Biochemist: The target is Transcription regulator PadR N-terminal domain-containing protein, from Actinomycetes.

Target sequence: MRRRPDTLLHIEVSILAAGVDLRREGATTFYGFSIAKEIREREGARRLTAHGTLYKALDRMERAGLLASCWEDPLVAARERRPRRRLYEVTSAGEQALAKAQAERPRSTPRPAEGLAGL

Starting nanobody sequence: QWQLVESGGGLVQAGGSLRLSCTASGFTFSDDDMGWYRQTAGNEREWVAFIYYGGSTDYADSVKGRFTISRDNAKNTVYLQMNSLKPEDTAVYYCAAYSYPTDTLSWGQGTPVTVSS

Predicted complex (target, then binder):
Amino acid sequence: MRRRPDTLLHIEVSILAAGVDLRREGATTFYGFSIAKEIREREGARRLTAHGTLYKALDRMERAGLLASCWEDPLVAARERRPRRRLYEVTSAGEQALAKAQAERPRSTPRPAEGLAGL
Amino acid sequence: QWQLVESGGGLVQAGGSLRLSCTASGFTFSDDDMGWYRQTAGNEREWVAFIYYGGSTDYADSVKGRFTISRDNAKNTVYLQMNSLKPEDTAVYYCAAYSYPTDTLSWGQGTPVTVSS
Repeated sequence: MRRRPDTLLHIEVSILAAGVDLRREGATTFYGFSIAKEIREREGARRLTAHGTLYKALDRMERAGLLASCWEDPLVAARERRPRRRLYEVTSAGEQALAKAQAERPRSTPRPAEGLAGL
Repeated sequence: QWQLVESGGGLVQAGGSLRLSCTASGFTFSDDDMGWYRQTAGNEREWVAFIYYGGSTDYADSVKGRFTISRDNAKNTVYLQMNSLKPEDTAVYYCAAYSYPTDTLSWGQGTPVTVSS
């Protein structure tokens, strides 16, 4: 499990870039569905083969300080009669790590997602 | 092909206990959020309990303190321990696996639970 402190996995770059974009669109936080949807729109559905892979990445990134998280207001979840969502935001450390990764390894040119629609 | 199979339902008197099991086949669910829902005739399914990746749990207010969700990843199985059962707990209980990429639930077939007075 050892890695260089300044080297991000590809999925981690995807999450950080998508999280920054969601913030620019007005979302102060994101949760699993919203970040998965944004990654699919940016990079295509093949990046996300199972949601368990996304959760492993989110957990590792929070432990590394690249994301912060909290539980959704339980009154909101209770009103909608559903489990709480775990809400994430990109930290300053996450933004710095993303900027460094993009400067060192420019991303491939984005392409329109092929029709593995999420739904 | 993958599926969820519930078991452990039955008839029990009020105040009693039951333990429901849900076994996944065709996929490894240790990385999934899993839950229990229930449905009475003529009503929508309602959420009962949820266990997240990492082990945190949530419960509907109506069952807090009486029901406990747990899982055994080696057996690919999620459990719902139901104690202090009440007649209003009578329902068909469904196991569900939550898919965050699609924001949808995958369901089992259901196991009926009847709590008599």

Structural biologist: All structures and binding outcomes here are computed predictions, not measurements.

Biochemist: Numbering each chain sequentially, the first candidate has glutamate in place of the binder's Asp58, in CDR2. The aspartate lies against target Arg84, forming a salt bridge and a hydrogen bond to its backbone. What is the expected affinity change?

Structural biologist: A large decrease, with no reliable binding pose. The charge is conserved, so the extra methylene probably spoils a precise fit with that arginine. The starting design remains the baseline.

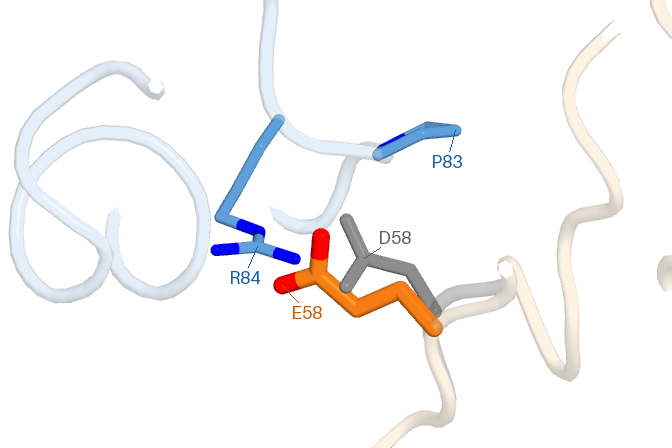
Glutamate (orange) in place of Asp58 (gray), overlaid on the earlier pose, with target Pro83 and Arg84 in blue. Throughout, dashed lines are the polar contacts of just the one model drawn; some don't hold up in repeat predictions, and the text doesn't count them.

Biochemist: Tyr52 in CDR2 rests against target Trp71 and Pro83 and hydrogen-bonds to the Arg84 backbone. Say what glutamine in its place does to the interaction.

Structural biologist: It is predicted to loosen it greatly, and the nanobody cannot be placed with confidence. Glutamine can hydrogen-bond, but presumably cannot replace the ring's broad packing surface.

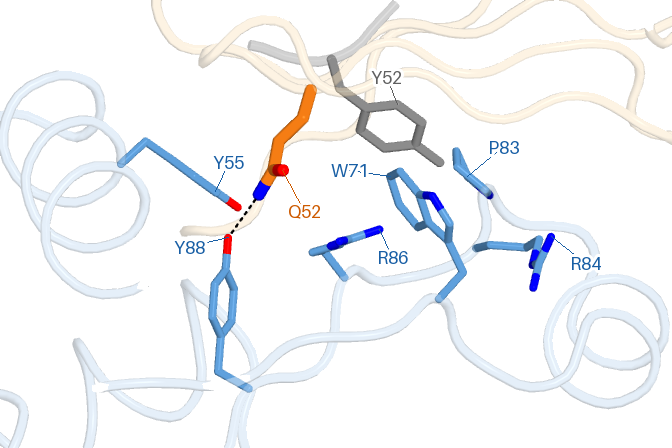
Glutamine in place of Tyr52, with target Trp71, Pro83 and Arg84.

Biochemist: Is binding gained or reduced with arginine in place of Phe50, a CDR2 residue that sits against target Pro83?

Structural biologist: Sharply reduced in the prediction, which yields no dependable complex. Aromatic faces suit proline rings, and a flexible, charged chain is probably a poor substitute, especially beside an arginine-rich target loop.

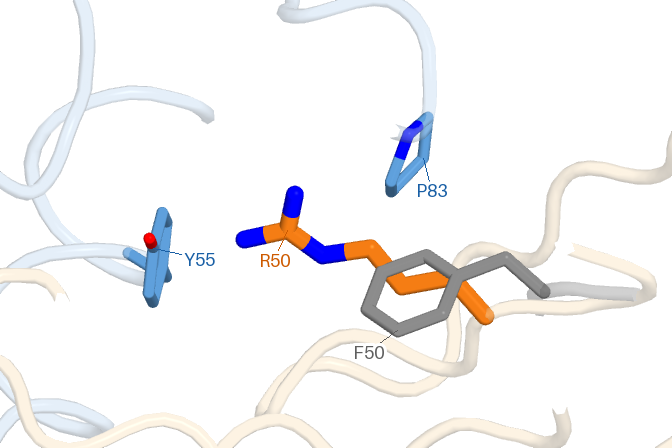
Arginine in place of Phe50, with target Tyr55 and Pro83.

Biochemist: Pro101 in CDR3 makes a backbone hydrogen bond to target Arg40. Can a candidate with phenylalanine there out-bind the baseline?

Structural biologist: Yes, it is predicted to, and it becomes the baseline. The bond to Arg40 persists, while binder Tyr52 loses its packing against target Pro83. These contacts don't explain the gain.

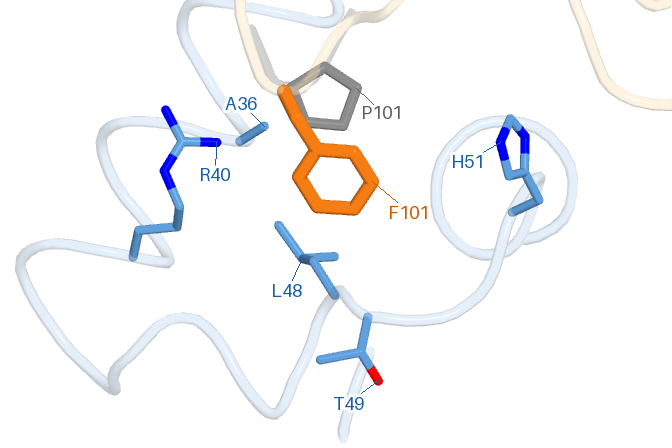
Phenylalanine in place of Pro101, with target Ala36, Arg40, Leu48, Thr49 and His51.

Biochemist: Binder Tyr52 still meets target Trp71 and the Arg84 backbone. What affinity change is expected with valine in its place?

Structural biologist: A steep drop, without a trustworthy pose. Valine is probably too short to cover the tryptophan, and its side chain cannot hydrogen-bond.

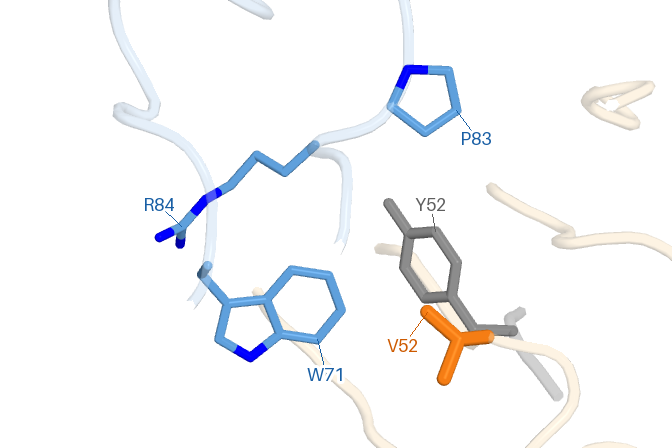
Valine in place of Tyr52, with target Trp71, Pro83 and Arg84.

Biochemist: Asp31 in CDR1 touches target Gly52 and forms a salt bridge with Lys56. Tell me what leucine there does to the interaction.

Structural biologist: It loosens the modelled interaction severely, leaving the binding geometry uncertain. Leucine cannot pair with the lysine, and a hydrophobic group may be unwelcome at this polar spot.

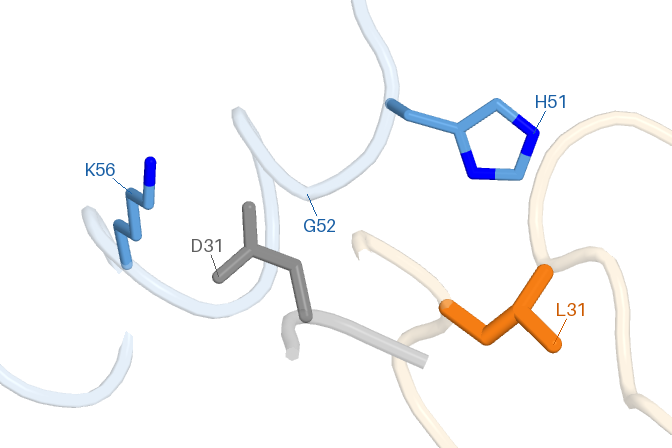
Leucine in place of Asp31, overlaid on the earlier pose, with target His51, Gly52 and Lys56.

Biochemist: Asp33, also in CDR1, leans on target Tyr55 and hydrogen-bonds to it. Is binding gained or reduced with methionine in its place?

Structural biologist: Predicted binding is greatly reduced, and no convincing pose emerges. Methionine is longer and a poor hydrogen-bond acceptor, so it likely gives up the link to the tyrosine.

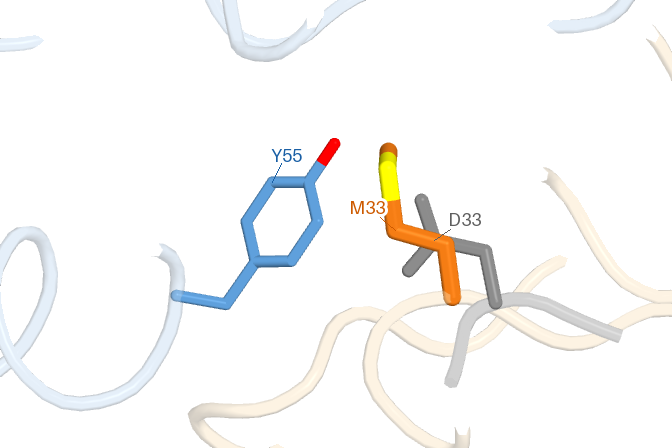
Methionine in place of Asp33, with target Tyr55.

Biochemist: Can phenylalanine in place of Asp33, that same partner of target Tyr55, beat the baseline?

Structural biologist: No, it is predicted to fall far short, with no settled placement. Aromatic rings can stack, but this site seems to need a small polar partner instead.

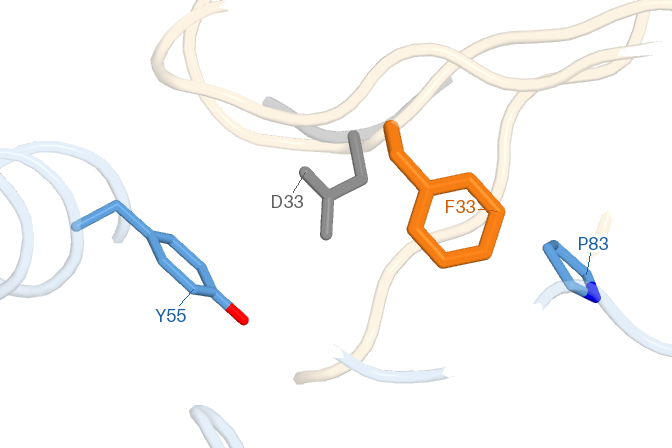
Phenylalanine in place of Asp33, with target Tyr55 and Pro83.

Biochemist: Tyr98 in CDR3 only grazes target Tyr31, Phe33 and Tyr55. What is the expected affinity change with valine there?

Structural biologist: A decrease. Val98 makes no consistent target contact, although binder Asp31 gains packing against target Lys56. The tyrosine may fill space or support CDR3 in a way its light contacts understate.

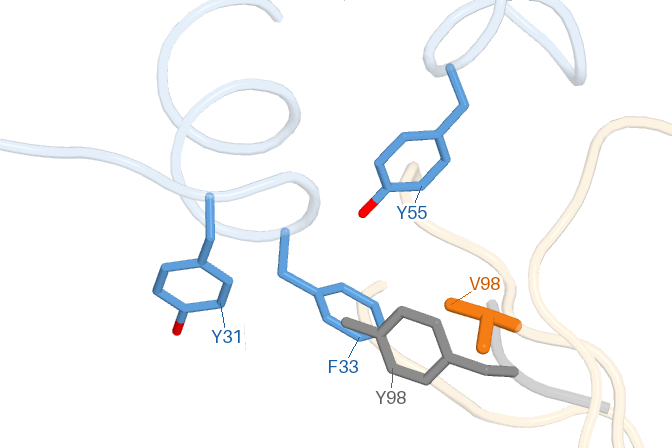
Valine in place of Tyr98, with target Tyr31, Phe33 and Tyr55.

Biochemist: Back at binder Tyr52, against target Trp71 and bonded to the Arg84 backbone, say what a mutation to lysine does.

Structural biologist: It greatly weakens the predicted interaction, and the pose becomes unreliable. Lysine has reach but no ring, and its charge may be unfavorable near the target's arginines.

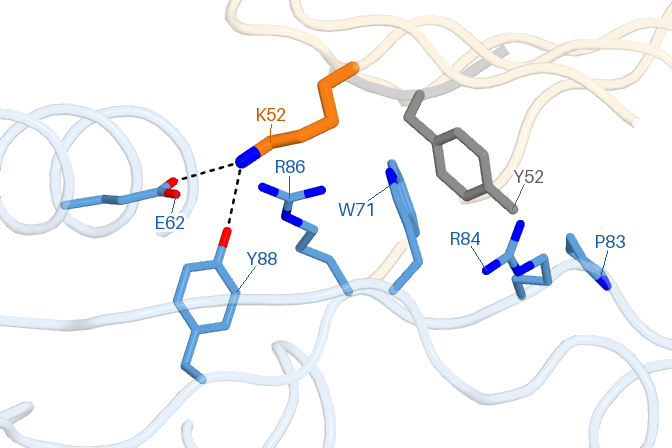
Lysine in place of Tyr52, with target Glu62, Trp71, Arg84 and Arg86.

Biochemist: And with methionine in place of Tyr52, facing the same target residues, is binding gained or reduced?

Structural biologist: Heavily reduced, by prediction, again without a credible complex. Hydrophobicity alone appears insufficient. Glutamine, valine, lysine and methionine all lack the hydroxyl-bearing ring that probably lets tyrosine pack and hydrogen-bond at once.

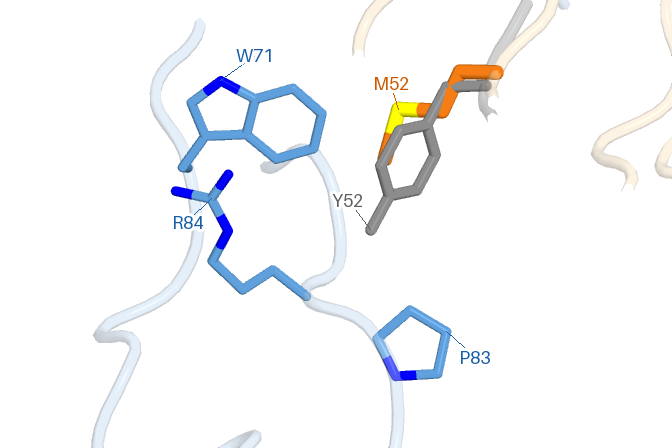
Methionine in place of Tyr52, overlaid on the earlier pose, with target Trp71, Pro83 and Arg84.

Biochemist: Can asparagine in place of binder Asp33, the hydrogen-bond partner of target Tyr55, out-bind the baseline?

Structural biologist: No, its computed binding is far weaker, and its pose is in doubt. Asparagine keeps roughly the same size and can still hydrogen-bond. Taken with methionine and phenylalanine, that suggests the charged carboxylate itself matters.

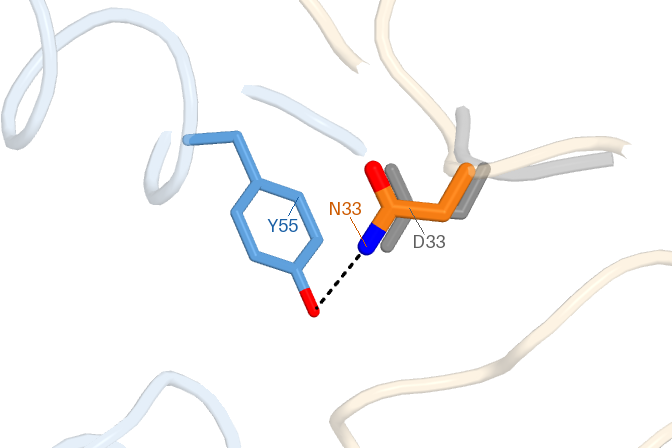
Asparagine in place of Asp33, with target Tyr55.

Biochemist: In the current baseline, CDR3's Tyr100 contacts target Gly32, Ala36, Leu54 and Tyr55. How is affinity expected to change with valine in its place?

Structural biologist: An increase is predicted, so Val100 joins Phe101 in the baseline. Of those target contacts, valine keeps only Gly32 and Tyr55. A compact side chain may fit more comfortably against these helices, though the contacts alone don't account for the improvement.

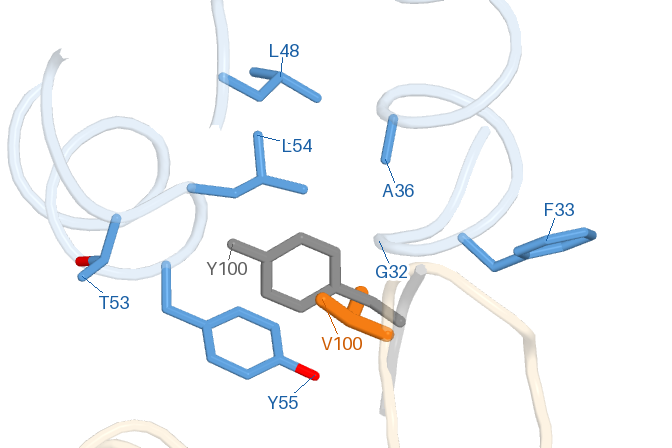
Valine in place of Tyr100, with target Gly32, Ala36, Leu54 and Tyr55.

Biochemist: Asp103 in CDR3 hydrogen-bonds to target Tyr31 and rests on target Phe33. What does glutamate in its place do to the interaction?

Structural biologist: It is predicted to loosen it substantially. Glu103 keeps the Phe33 contact and gains a salt bridge with target Arg85, but loses the bond to Tyr31. The longer chain probably misplaces the carboxylate, and the new ion pair doesn't appear to compensate.

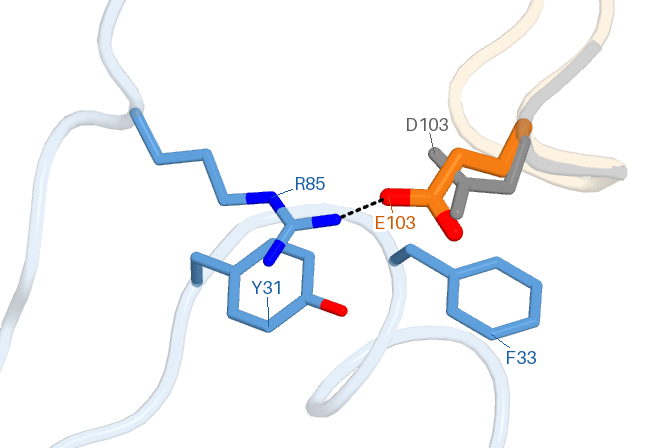
Glutamate in place of Asp103, with target Tyr31, Phe33 and Arg85.

Biochemist: Asp32 in CDR1 has no persistent target contact in this baseline. Is binding gained or reduced with tyrosine there?

Structural biologist: Gained, according to the prediction, and the mutation is carried forward. Tyr32 lies against target His51. That histidine also gains packing from binder Asp31 and a backbone hydrogen bond from binder Val100, while binder Phe101 reaches target Ala50. The new ring plausibly helps CDR1 and CDR3 close around the histidine.

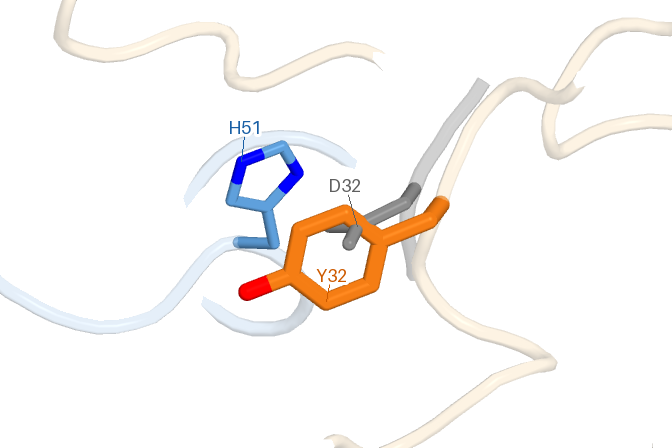
Tyrosine in place of Asp32, with target His51.

Biochemist: Binder Tyr98 now brushes target Tyr31, Phe33, His51 and Tyr55. Can a candidate with phenylalanine there out-bind the baseline?

Structural biologist: No, it falls far short in the prediction. Phe98 retains only faint contact with His51 and Tyr55, and binder Asp31 stops packing against target His51. Only a hydroxyl is removed, so that group may help organize the interface, though no hydrogen bond from it to the target is evident.

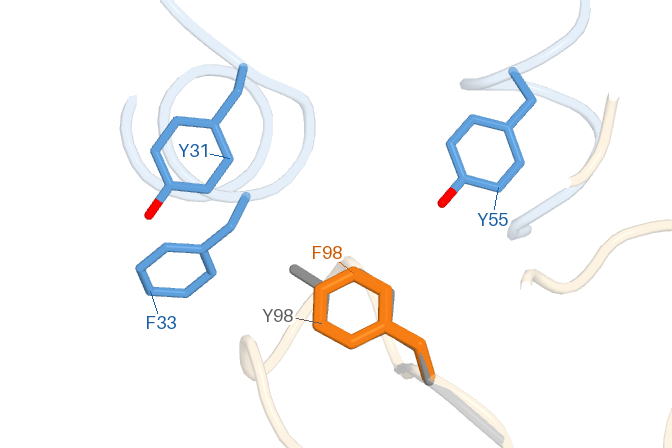
Phenylalanine in place of Tyr98, with target Tyr31, Phe33 and Tyr55.

Biochemist: Binder Phe101 now nestles among target Ala36, Leu48, Thr49, Ala50 and His51, with its backbone bonded to Arg40. What is the expected affinity change with glutamate in its place?

Structural biologist: A decrease. The backbone bond survives, but the packing disappears. Binder Asp31 and Val100 also lose their hold on target His51, although Asp31 regains a salt bridge with target Lys56. This largely nonpolar patch probably suits a ring better than a carboxylate.

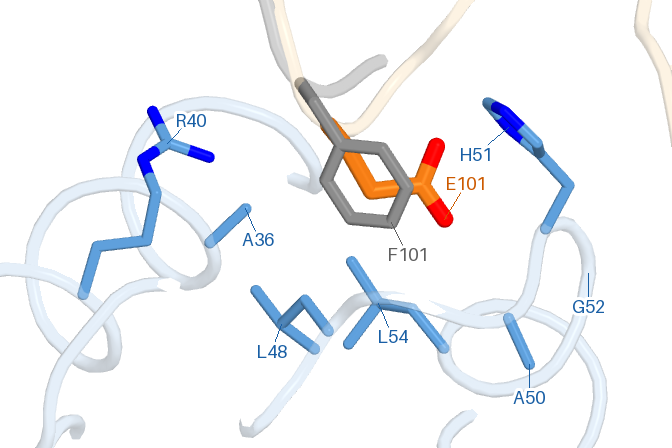
Glutamate in place of Phe101, with target Ala36, Arg40, Leu48, Ala50 and His51.

Biochemist: Say what arginine does in place of binder Tyr98, with its glancing contacts to target Tyr31, Phe33, His51 and Tyr55.

Structural biologist: It loosens the predicted interaction a great deal. Arg98 merely skims target His51 and Pro83. Binder Asp31 trades packing for a backbone hydrogen bond to that histidine, binder Asp103 gains a salt bridge with target Arg85, and binder Phe101 loses target Ala36. As with valine and phenylalanine, the likely cost is the support tyrosine gives its neighbors.

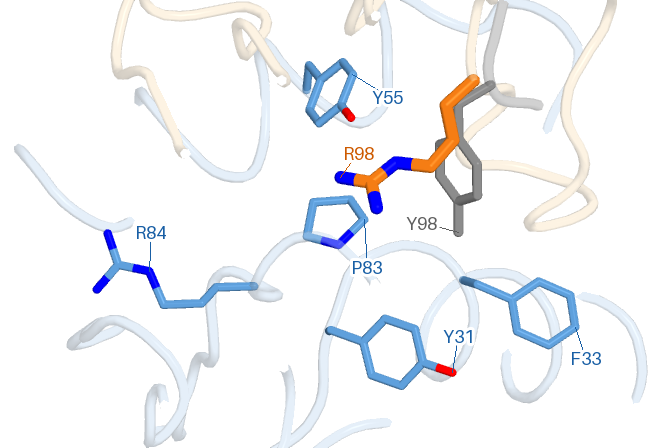
Arginine in place of Tyr98, with target Tyr31, Phe33, Tyr55 and Pro83.

Biochemist: Which candidate ranks highest overall?

Structural biologist: The one with tyrosine in place of Asp32, valine in place of Tyr100 and phenylalanine in place of Pro101. It is predicted to bind far better than the starting design, with a confidently modelled interface.

Its sequence: QWQLVESGGGLVQAGGSLRLSCTASGFTFSDYDMGWYRQTAGNEREWVAFIYYGGSTDYADSVKGRFTISRDNAKNTVYLQMNSLKPEDTAVYYCAAYSVFTDTLSWGQGTPVTVSS

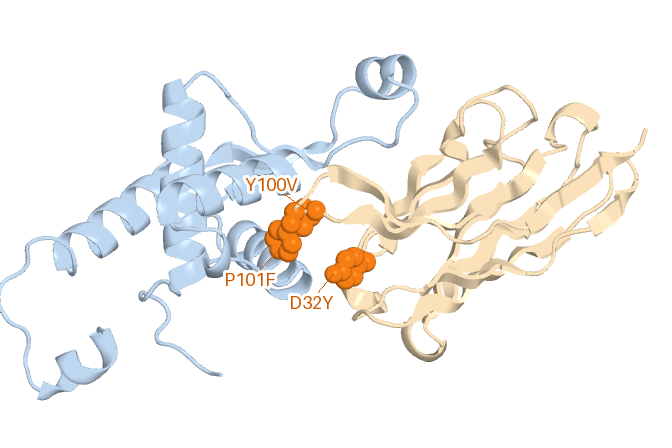
The whole final complex, with the target pale blue, the binder pale orange, and the mutated Tyr32, Val100 and Phe101 side chains as orange spheres.

Biochemist: What does this target want from a binder?

Structural biologist: The predictions favor aromatic packing along the target's Arg81 to Arg84 loop and at Trp71, supplied by binder Phe50, Tyr52 and the unvaried framework residue Trp47. They also favor short acidic side chains: binder Asp58 at target Arg84, binder Asp33 at target Tyr55, binder Asp31 beside target His51 and Gly52, and binder Asp103 against target Phe33.

Around target His51 and the adjoining nonpolar patch, the preferred binder has tyrosine at 32, compact valine at 100 and phenylalanine at 101. Its Tyr98 is worth keeping despite making little direct contact.

The predictions disfavor removing the binder's rings at 50, 52 or 101, neutralizing 31 or 33, and lengthening 58 or 103. Even conservative mutations call for care, since an added methylene, a lost charge or a missing hydroxyl can each sharply reduce predicted binding.